Engineer: The target is a bacterial chorismate mutase: MKAVRGATVSTGNTENEILDATKELLEKILEVNNIESTKIVSVIFTSTSDVTACFPGKAVREMGFTDISVIDTLAPYIKDDIPLCIRLLLYVNTDTKLNHLYLREAKKLRPDR

The starting antibody Fv is: VH: QVQLVQSGAEVKKPGSSVKVSCKASGGTPRSISISWVRQAPGQGLEWMGWIIDGNDFTNYAQKFQGRVIITADESSNTAYMELNSLKSEDTAVYYCAKITYYYKDGGKTTYLDAVNIWGQGTMVTVSS VL: DIVLTQTPLSLPVSLGDQASISCRSSQSVLHSNGNSNIHWYLQKPGQSPKLLIYKTSNRFSGVPDRFSGSGSGTDFTLKISRVEAEDLGVYFCSQKNESGRLTFGAGTKLELK

Computed backbone of the complex, before any changes:
């Protein structure tokens, strides 16, 4: 079992904007890493406090992934953090190397800097 | 429904370069994830490479390594394929295409993992 | 890269005939998730390819049940139980490996006798 990290930002604090950003992040992580949903054990979301209109984890159900354990958590408050930031930690039953994915303004979080 | 709209036909001289654009439209705005495939007249399909925007992940077919550059512009939802040092053998229709990882049909989600959405194609003619 | 060899390259038929097209890979296309990612496309003159069969045997949405796919390991087959005029064109098999690299067969032209 391996874990992969991802992050993105929402364009605003509405349900549609949050779900669109979260679905984009999930789709891209699965695509980059060739992950089938049946191999996903769990997803842990952590969001900045300005994400209040819905749980990003709702995107998992809306994408039809009903067998995946999902929890939404609050990111710690950090002064001057990226606003409307949605982060995830995805646990996958795989032996392959996984690529972390940072979208939109969340690209500032890439560890290869 | 996502649509892929490509730039128009081009006529090029040997040794020059071509840059074909592919704009994704329809559905919600998203980062671009695009494959490029070409087809010479009367021939089969030849994968050139792909880009998954976000971390600029690219993967190129060995035949085109060093000659092709695939890029994306998130702000315009547009991907680009640039092919350098053109030869007459590069005369082809160039397609952009999108791999659909999960397909939703009637509330049911299916694991597809296949190229499913194709652009209209861009004819590039290389002649002296 | 994996080479896909299609046979025959040309398949003349009468309407109502059964048709069978073979795709052989140079090495196993079995993914670690248990799927063989052989896909089948139909390209009609002047059109982009359209997906028919995904992951060996699954019909894509809207594809008539006269199309079926089968195979395992390195040998894969597309069958049309009763050819109709709208089925004429060039059929391609394809694969996407676990690194996301695609290859295509050379195509099989289904044409009237």

Where does it sit?

Analyst: Every structure and outcome here comes from a model's predictions, not from experiment. Numbering runs sequentially along each chain. The heavy-chain loops lie against a target helix bearing E24, E27, K28, L30 and E31, and reach L101 on a strand and M63 and F65 nearby. The light chain meets the target loop at N34 and E36.

Engineer: Does heavy-chain I32Q+S33Y improve recognition of the target?

Analyst: No, predicted recognition worsens. Heavy-chain S33 hydrogen-bonds to target E31, while I32 only grazes target K28. The mutant has no reliable pose. Tyrosine may be too bulky for the serine's place, but the two mutations can't be separated.

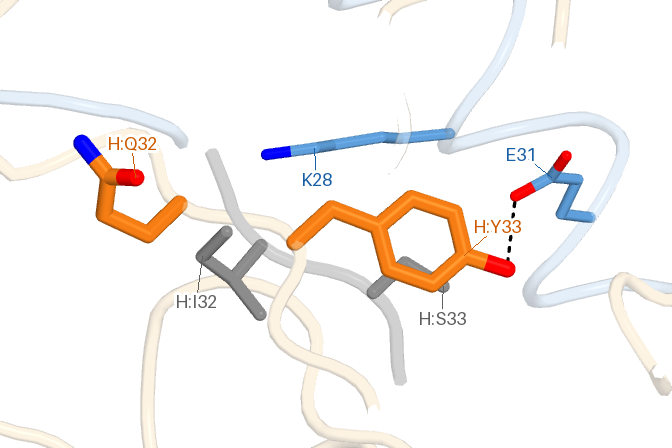
Heavy-chain I32Q+S33Y near target K28 and E31, with old side chains gray, new ones orange and target residues blue. In every panel, a dashed line is a polar contact in that particular model; the text counts only contacts that most of the models share.

Engineer: Does heavy-chain S33N + light-chain E98D make a better or a worse binder?

Analyst: A worse one, by prediction, with no dependable pose. Heavy-chain S33 again gives way to something larger, perhaps disturbing its bond to target E31. Light-chain E98 bonds to target N34 through its backbone, which aspartate could in principle still do.

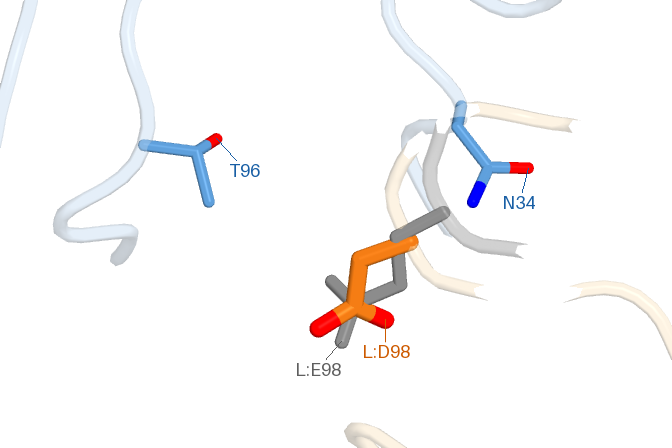
Light-chain E98D with target N34 and T96.

Engineer: Sort heavy-chain G54Y: stronger binder, weaker binder or no change?

Analyst: No predicted change. Glycine and tyrosine alike only brush target K107, so the ring finds little to do. Heavy-chain F57 loses its packing on target N99. The starting design remains the current lead.

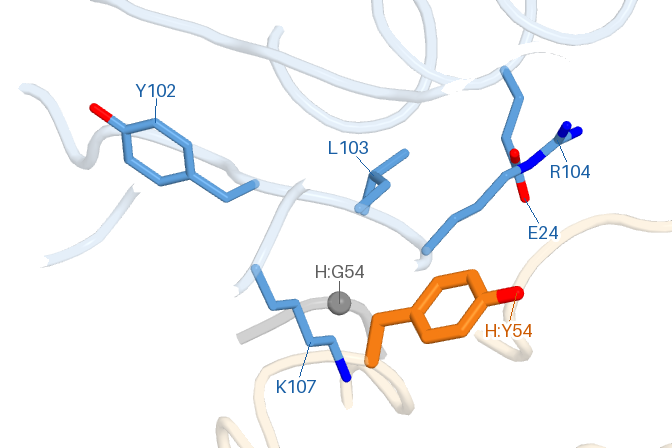
Heavy-chain G54Y with target E24, Y102, L103, R104 and K107.

Engineer: Can I order heavy-chain F57E+Y102I without losing binding?

Analyst: No, predicted binding drops. Heavy-chain F57 rests on target V32, N99 and L101. Heavy-chain Y102 lies against target L30, S37 and F65 and bonds to the backbone of I35 and S37. No clear pose emerges, plausibly because both rings leave largely hydrophobic patches and one is replaced by a charge.

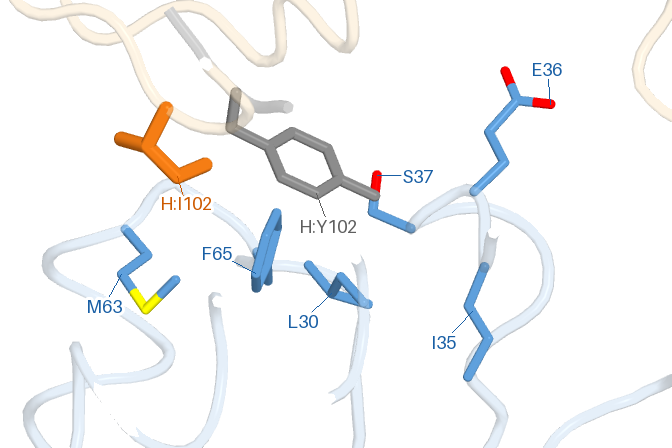
Heavy-chain Y102I with target L30, I35, E36, S37, M63 and F65.

Engineer: Where does light-chain N37I land relative to the current lead?

Analyst: Above it in the predictions, so it becomes the current lead. Neither side chain keeps contact with the target, and heavy-chain T109 stops packing on target M63. The contacts don't explain this gain.

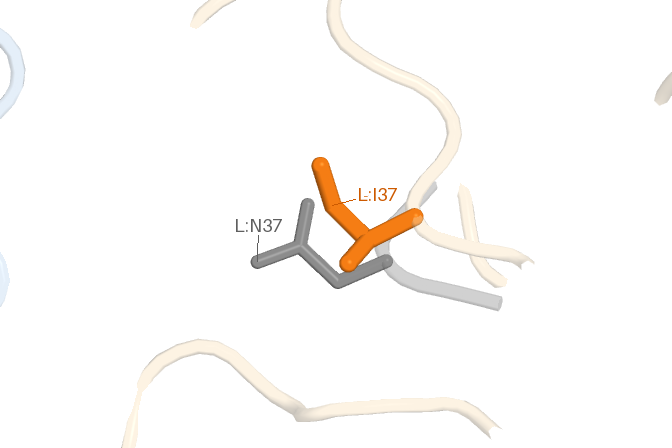
Light-chain N37I, with no target residue close enough to draw.

Engineer: After heavy-chain D53W+Y111H, does it bind more or less avidly?

Analyst: Less avidly, the model suggests. Heavy-chain D53 sits at the edge of target K107, and Y111 packs against target E36. The mutant's pose is uncertain, so I can't tell whether losing the acid, adding bulk or shrinking the ring matters.

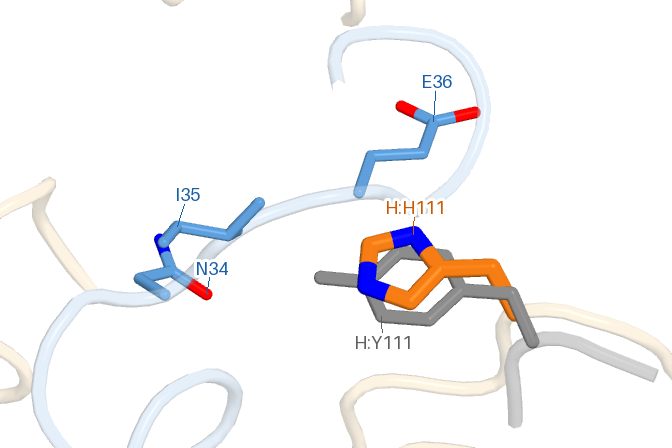
Heavy-chain Y111H with target N34, I35 and E36.

Engineer: Does heavy-chain N55Y+T109Y improve recognition?

Analyst: No, predicted recognition worsens sharply. Heavy-chain N55 has no lasting contact, and T109 only skims target M63 and G64. Two large rings might crowd the rim of the interface, though there is no trustworthy pose to show it.

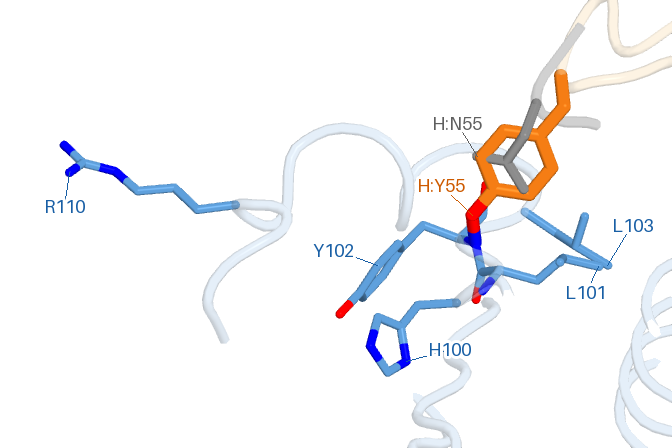
Heavy-chain N55Y with target H100, L101, Y102, L103 and R110.

Engineer: Is heavy-chain I99R a better or a worse binder?

Analyst: Neither; it is predicted to stay comparable and isn't kept. Arginine could pair with target E31, but it only grazes that residue, as isoleucine does. Heavy-chain T109 regains target M63, while light-chain N33 loses its hydrogen bond to target E36.

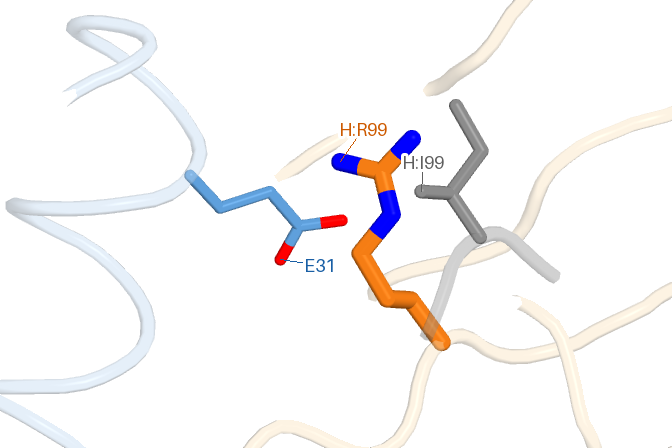
Heavy-chain I99R with target E31.

Engineer: Which bin for heavy-chain Y101R+Y102W: stronger, weaker or unchanged?

Analyst: Weaker, as modelled. Heavy-chain Y101 packs on target E31, and Y102 on target L30, S37 and F65. The mutant finds no settled pose. A charge and a wider ring may fit poorly beside this hydrophobic patch, but either could be responsible.

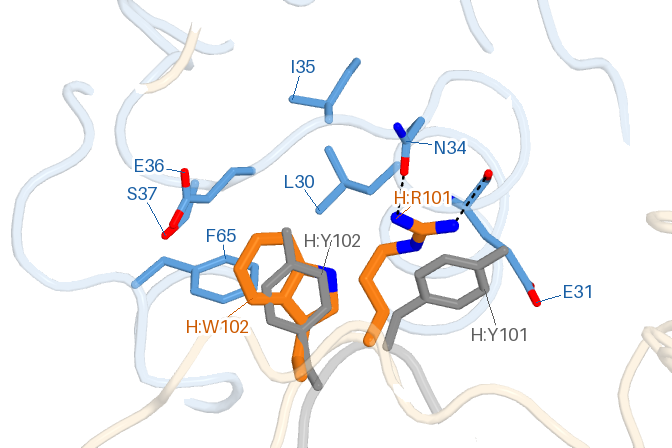
Heavy-chain Y101R+Y102W with target L30, E31, N34, I35, E36, S37 and F65.

Engineer: Can I order heavy-chain P29D+Y101M without losing binding?

Analyst: Yes, predicted binding improves greatly, and this becomes the current lead. Heavy-chain P29 has no steady contact, whereas aspartate forms a salt bridge with target K28 and packs on E24, despite the like charges of E24 and E27. Heavy-chain M101 extends the tyrosine's packing on target E31 to L30, perhaps because a flexible side chain follows the helix better. Heavy-chain S33 and T109 also gain packing, on target K28 and M63 respectively. Neither mutation can take sole credit.

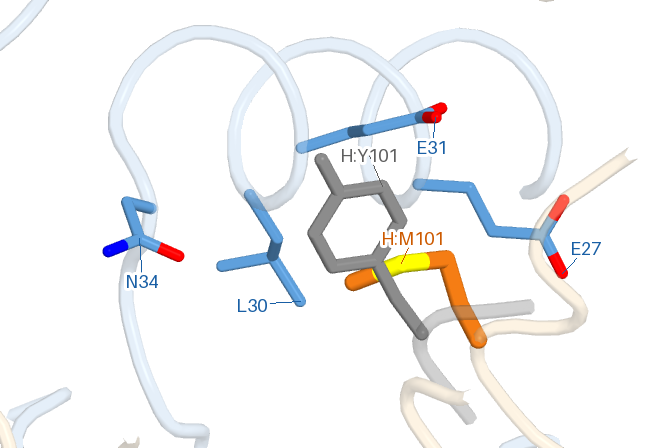
Heavy-chain Y101M with target E27, L30, E31 and N34.

Engineer: Where does heavy-chain S31N+F57Y land against the current lead?

Analyst: Far below it in the predictions, without a credible pose. Heavy-chain S31 hydrogen-bonds to target E24 and K28, and F57 covers target V32, N99 and L101. Both changes look modest, but a longer side chain could upset those bonds, and a hydroxyl may not suit that nonpolar patch.

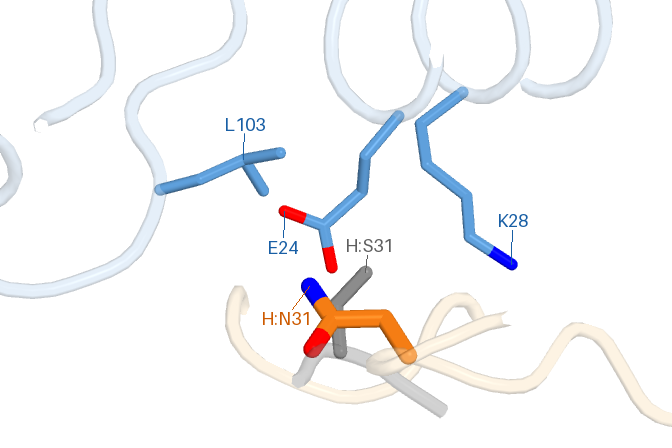
Heavy-chain S31N with target E24, K28 and L103.

Engineer: After heavy-chain T28G+Y102F, is binding more or less avid?

Analyst: More avid, by prediction, making this the current lead. Heavy-chain Y102 by now only brushes target E27 and M63; phenylalanine packs against both, plus L30 and F65. Shedding the hydroxyl may let the ring settle in. Glycine gives up the threonine's contact with target D20, but heavy-chain R30 gains a salt bridge there. Heavy-chain D29 leaves the target's E24 and E27 and bonds to T11. Either mutation could contribute.

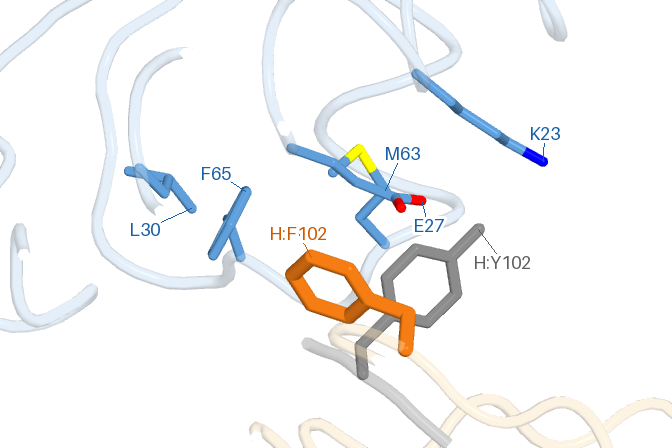
Heavy-chain Y102F with target K23, E27, L30, M63 and F65.

Engineer: Does heavy-chain D113R + light-chain G100Q improve recognition?

Analyst: No, predicted recognition worsens. Unlike the aspartate, heavy-chain R113 reaches the target, bonding to N34 and forming a salt bridge with E36. Light-chain G100 just touches target N34, while glutamine packs on N33 and N34 and bonds to the V32 backbone. However, heavy-chain D29 loses target T11, S31 loses its side-chain bond to target K28, and heavy-chain K98 approaches that same positive residue.

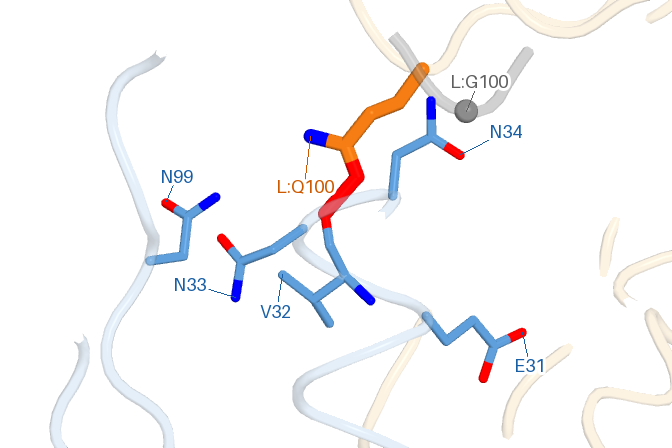
Light-chain G100Q with target E31, V32, N33, N34 and N99.

Engineer: Is light-chain T56V+G100Q a better or a worse binder?

Analyst: A much worse one, as computed. Light-chain position 56 stays off the target either way. Glutamine again contacts target V32 and N34. Heavy-chain D29 and S31 lose the same bonds, and new ones from heavy-chain S33 to target K28 and E31 apparently don't compensate.

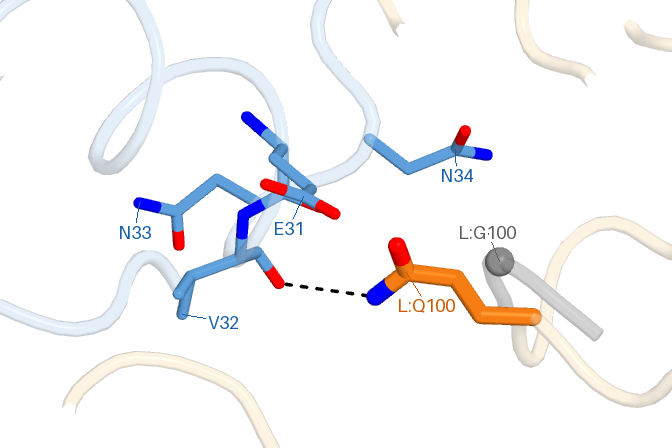
Light-chain G100Q with target E31, V32, N33 and N34.

Engineer: Sort heavy-chain F102Y + light-chain G100Q: stronger, weaker or unchanged?

Analyst: Much weaker in the model, and the pose shifts. Tyrosine recovers its bonds to the backbone of target I35 and S37 but gives up packing on E27 and M63. Glutamine contacts target V32 and N34 as before, and heavy-chain D29 and S31 suffer the same losses. That recurrence suggests a side chain at light-chain 100 nudges the first heavy-chain loop out of place.

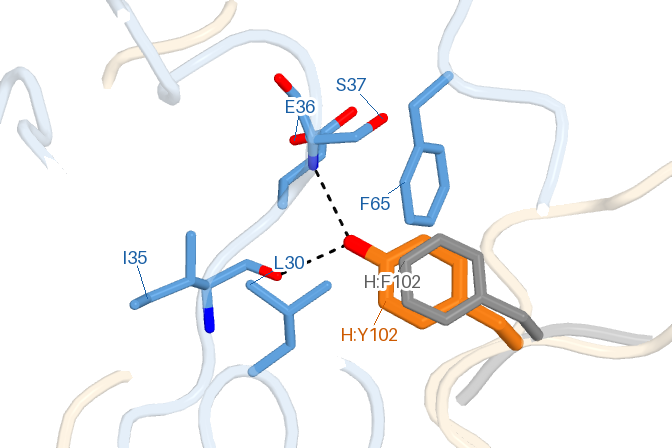
Heavy-chain F102Y with target L30, I35, E36, S37 and F65, the old binder laid onto the new pose.

Engineer: Can I order heavy-chain S31Y without losing binding?

Analyst: No, predicted binding drops steeply. Serine bonds to target E24 and K28 through both side chain and backbone. Tyrosine packs on them and on L103 and bonds to the R104 backbone, but of the serine's bonds only the backbone one to K28 survives. Heavy-chain R30 trades target D20 for E24 and nears the like-charged R104, while heavy-chain D29 loses target T11. This lone mutation suggests the spot needs a small hydrogen-bonding residue.

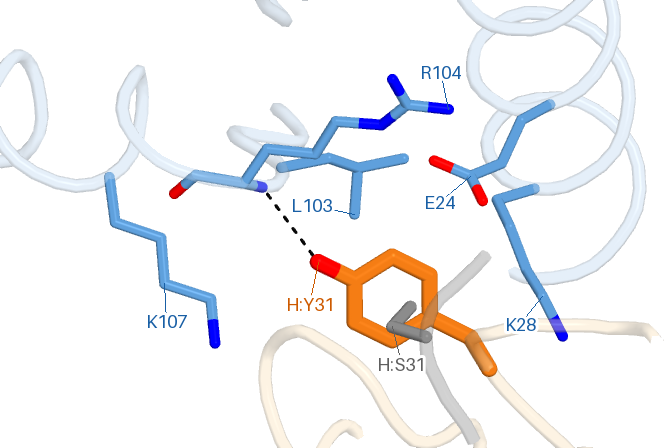
Heavy-chain S31Y with target E24, K28, L103, R104 and K107.

Engineer: Where does heavy-chain D113R land relative to the current lead?

Analyst: On par in the predictions, so it isn't kept. Arginine adds a bond to target N34 and packing on E36, and heavy-chain Y111 gains contacts. Meanwhile heavy-chain D29 and I52 lose packing on target T11 and K28 respectively. Since this mutation is neutral alone, its earlier pairing casts further suspicion on light-chain G100Q.

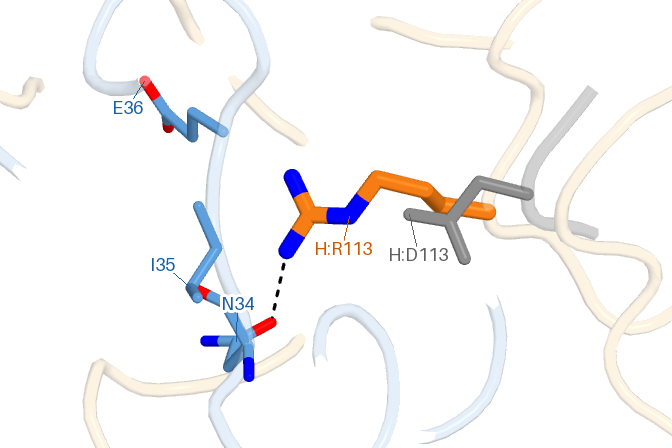
Heavy-chain D113R with target N34, I35 and E36.

Engineer: Which design is best overall?

Analyst: The one carrying heavy-chain T28G+P29D+Y101M+Y102F and light-chain N37I. It is predicted to bind far better than the start, with a confidently modelled interface: VH: QVQLVQSGAEVKKPGSSVKVSCKASGGGDRSISISWVRQAPGQGLEWMGWIIDGNDFTNYAQKFQGRVIITADESSNTAYMELNSLKSEDTAVYYCAKITMFYKDGGKTTYLDAVNIWGQGTMVTVSS VL: DIVLTQTPLSLPVSLGDQASISCRSSQSVLHSNGNSIIHWYLQKPGQSPKLLIYKTSNRFSGVPDRFSGSGSGTDFTLKISRVEAEDLGVYFCSQKNESGRLTFGAGTKLELK

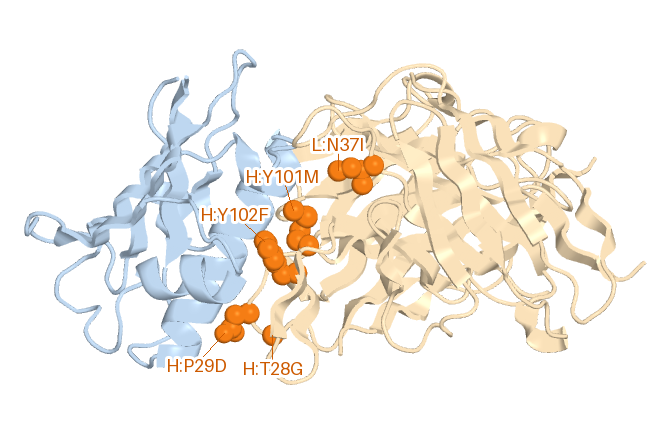
The whole final complex, with the target pale blue, the binder pale orange and side chains that differ from the start as orange spheres.

Engineer: What does this target want from a binder?

Analyst: The predictions favor nonpolar side chains over the target patch at L30, M63 and F65, supplied by heavy-chain M101 and F102. They also favor heavy-chain I52 and F57 around target V32, with F57 reaching L101.

Along the helix they favor a small serine at heavy-chain 31, bonding to target E24 and K28. Beside it, heavy-chain R30 pairs with target D20 and E27, and heavy-chain D29 bonds to target T11. Heavy-chain D53 and D56 meet the target's positive K107, with D56 also reaching R110. Light-chain N97 and E98 hold target N34 through their backbones.

They argue against bulk at heavy-chain 31. Less firmly, since these changes come only in pairs, they argue against enlarging heavy-chain S33, making heavy-chain F57 polar or putting glutamine at light-chain 100. Added contacts are no sign of a predicted gain when the first heavy-chain loop loses its hydrogen bonds in exchange.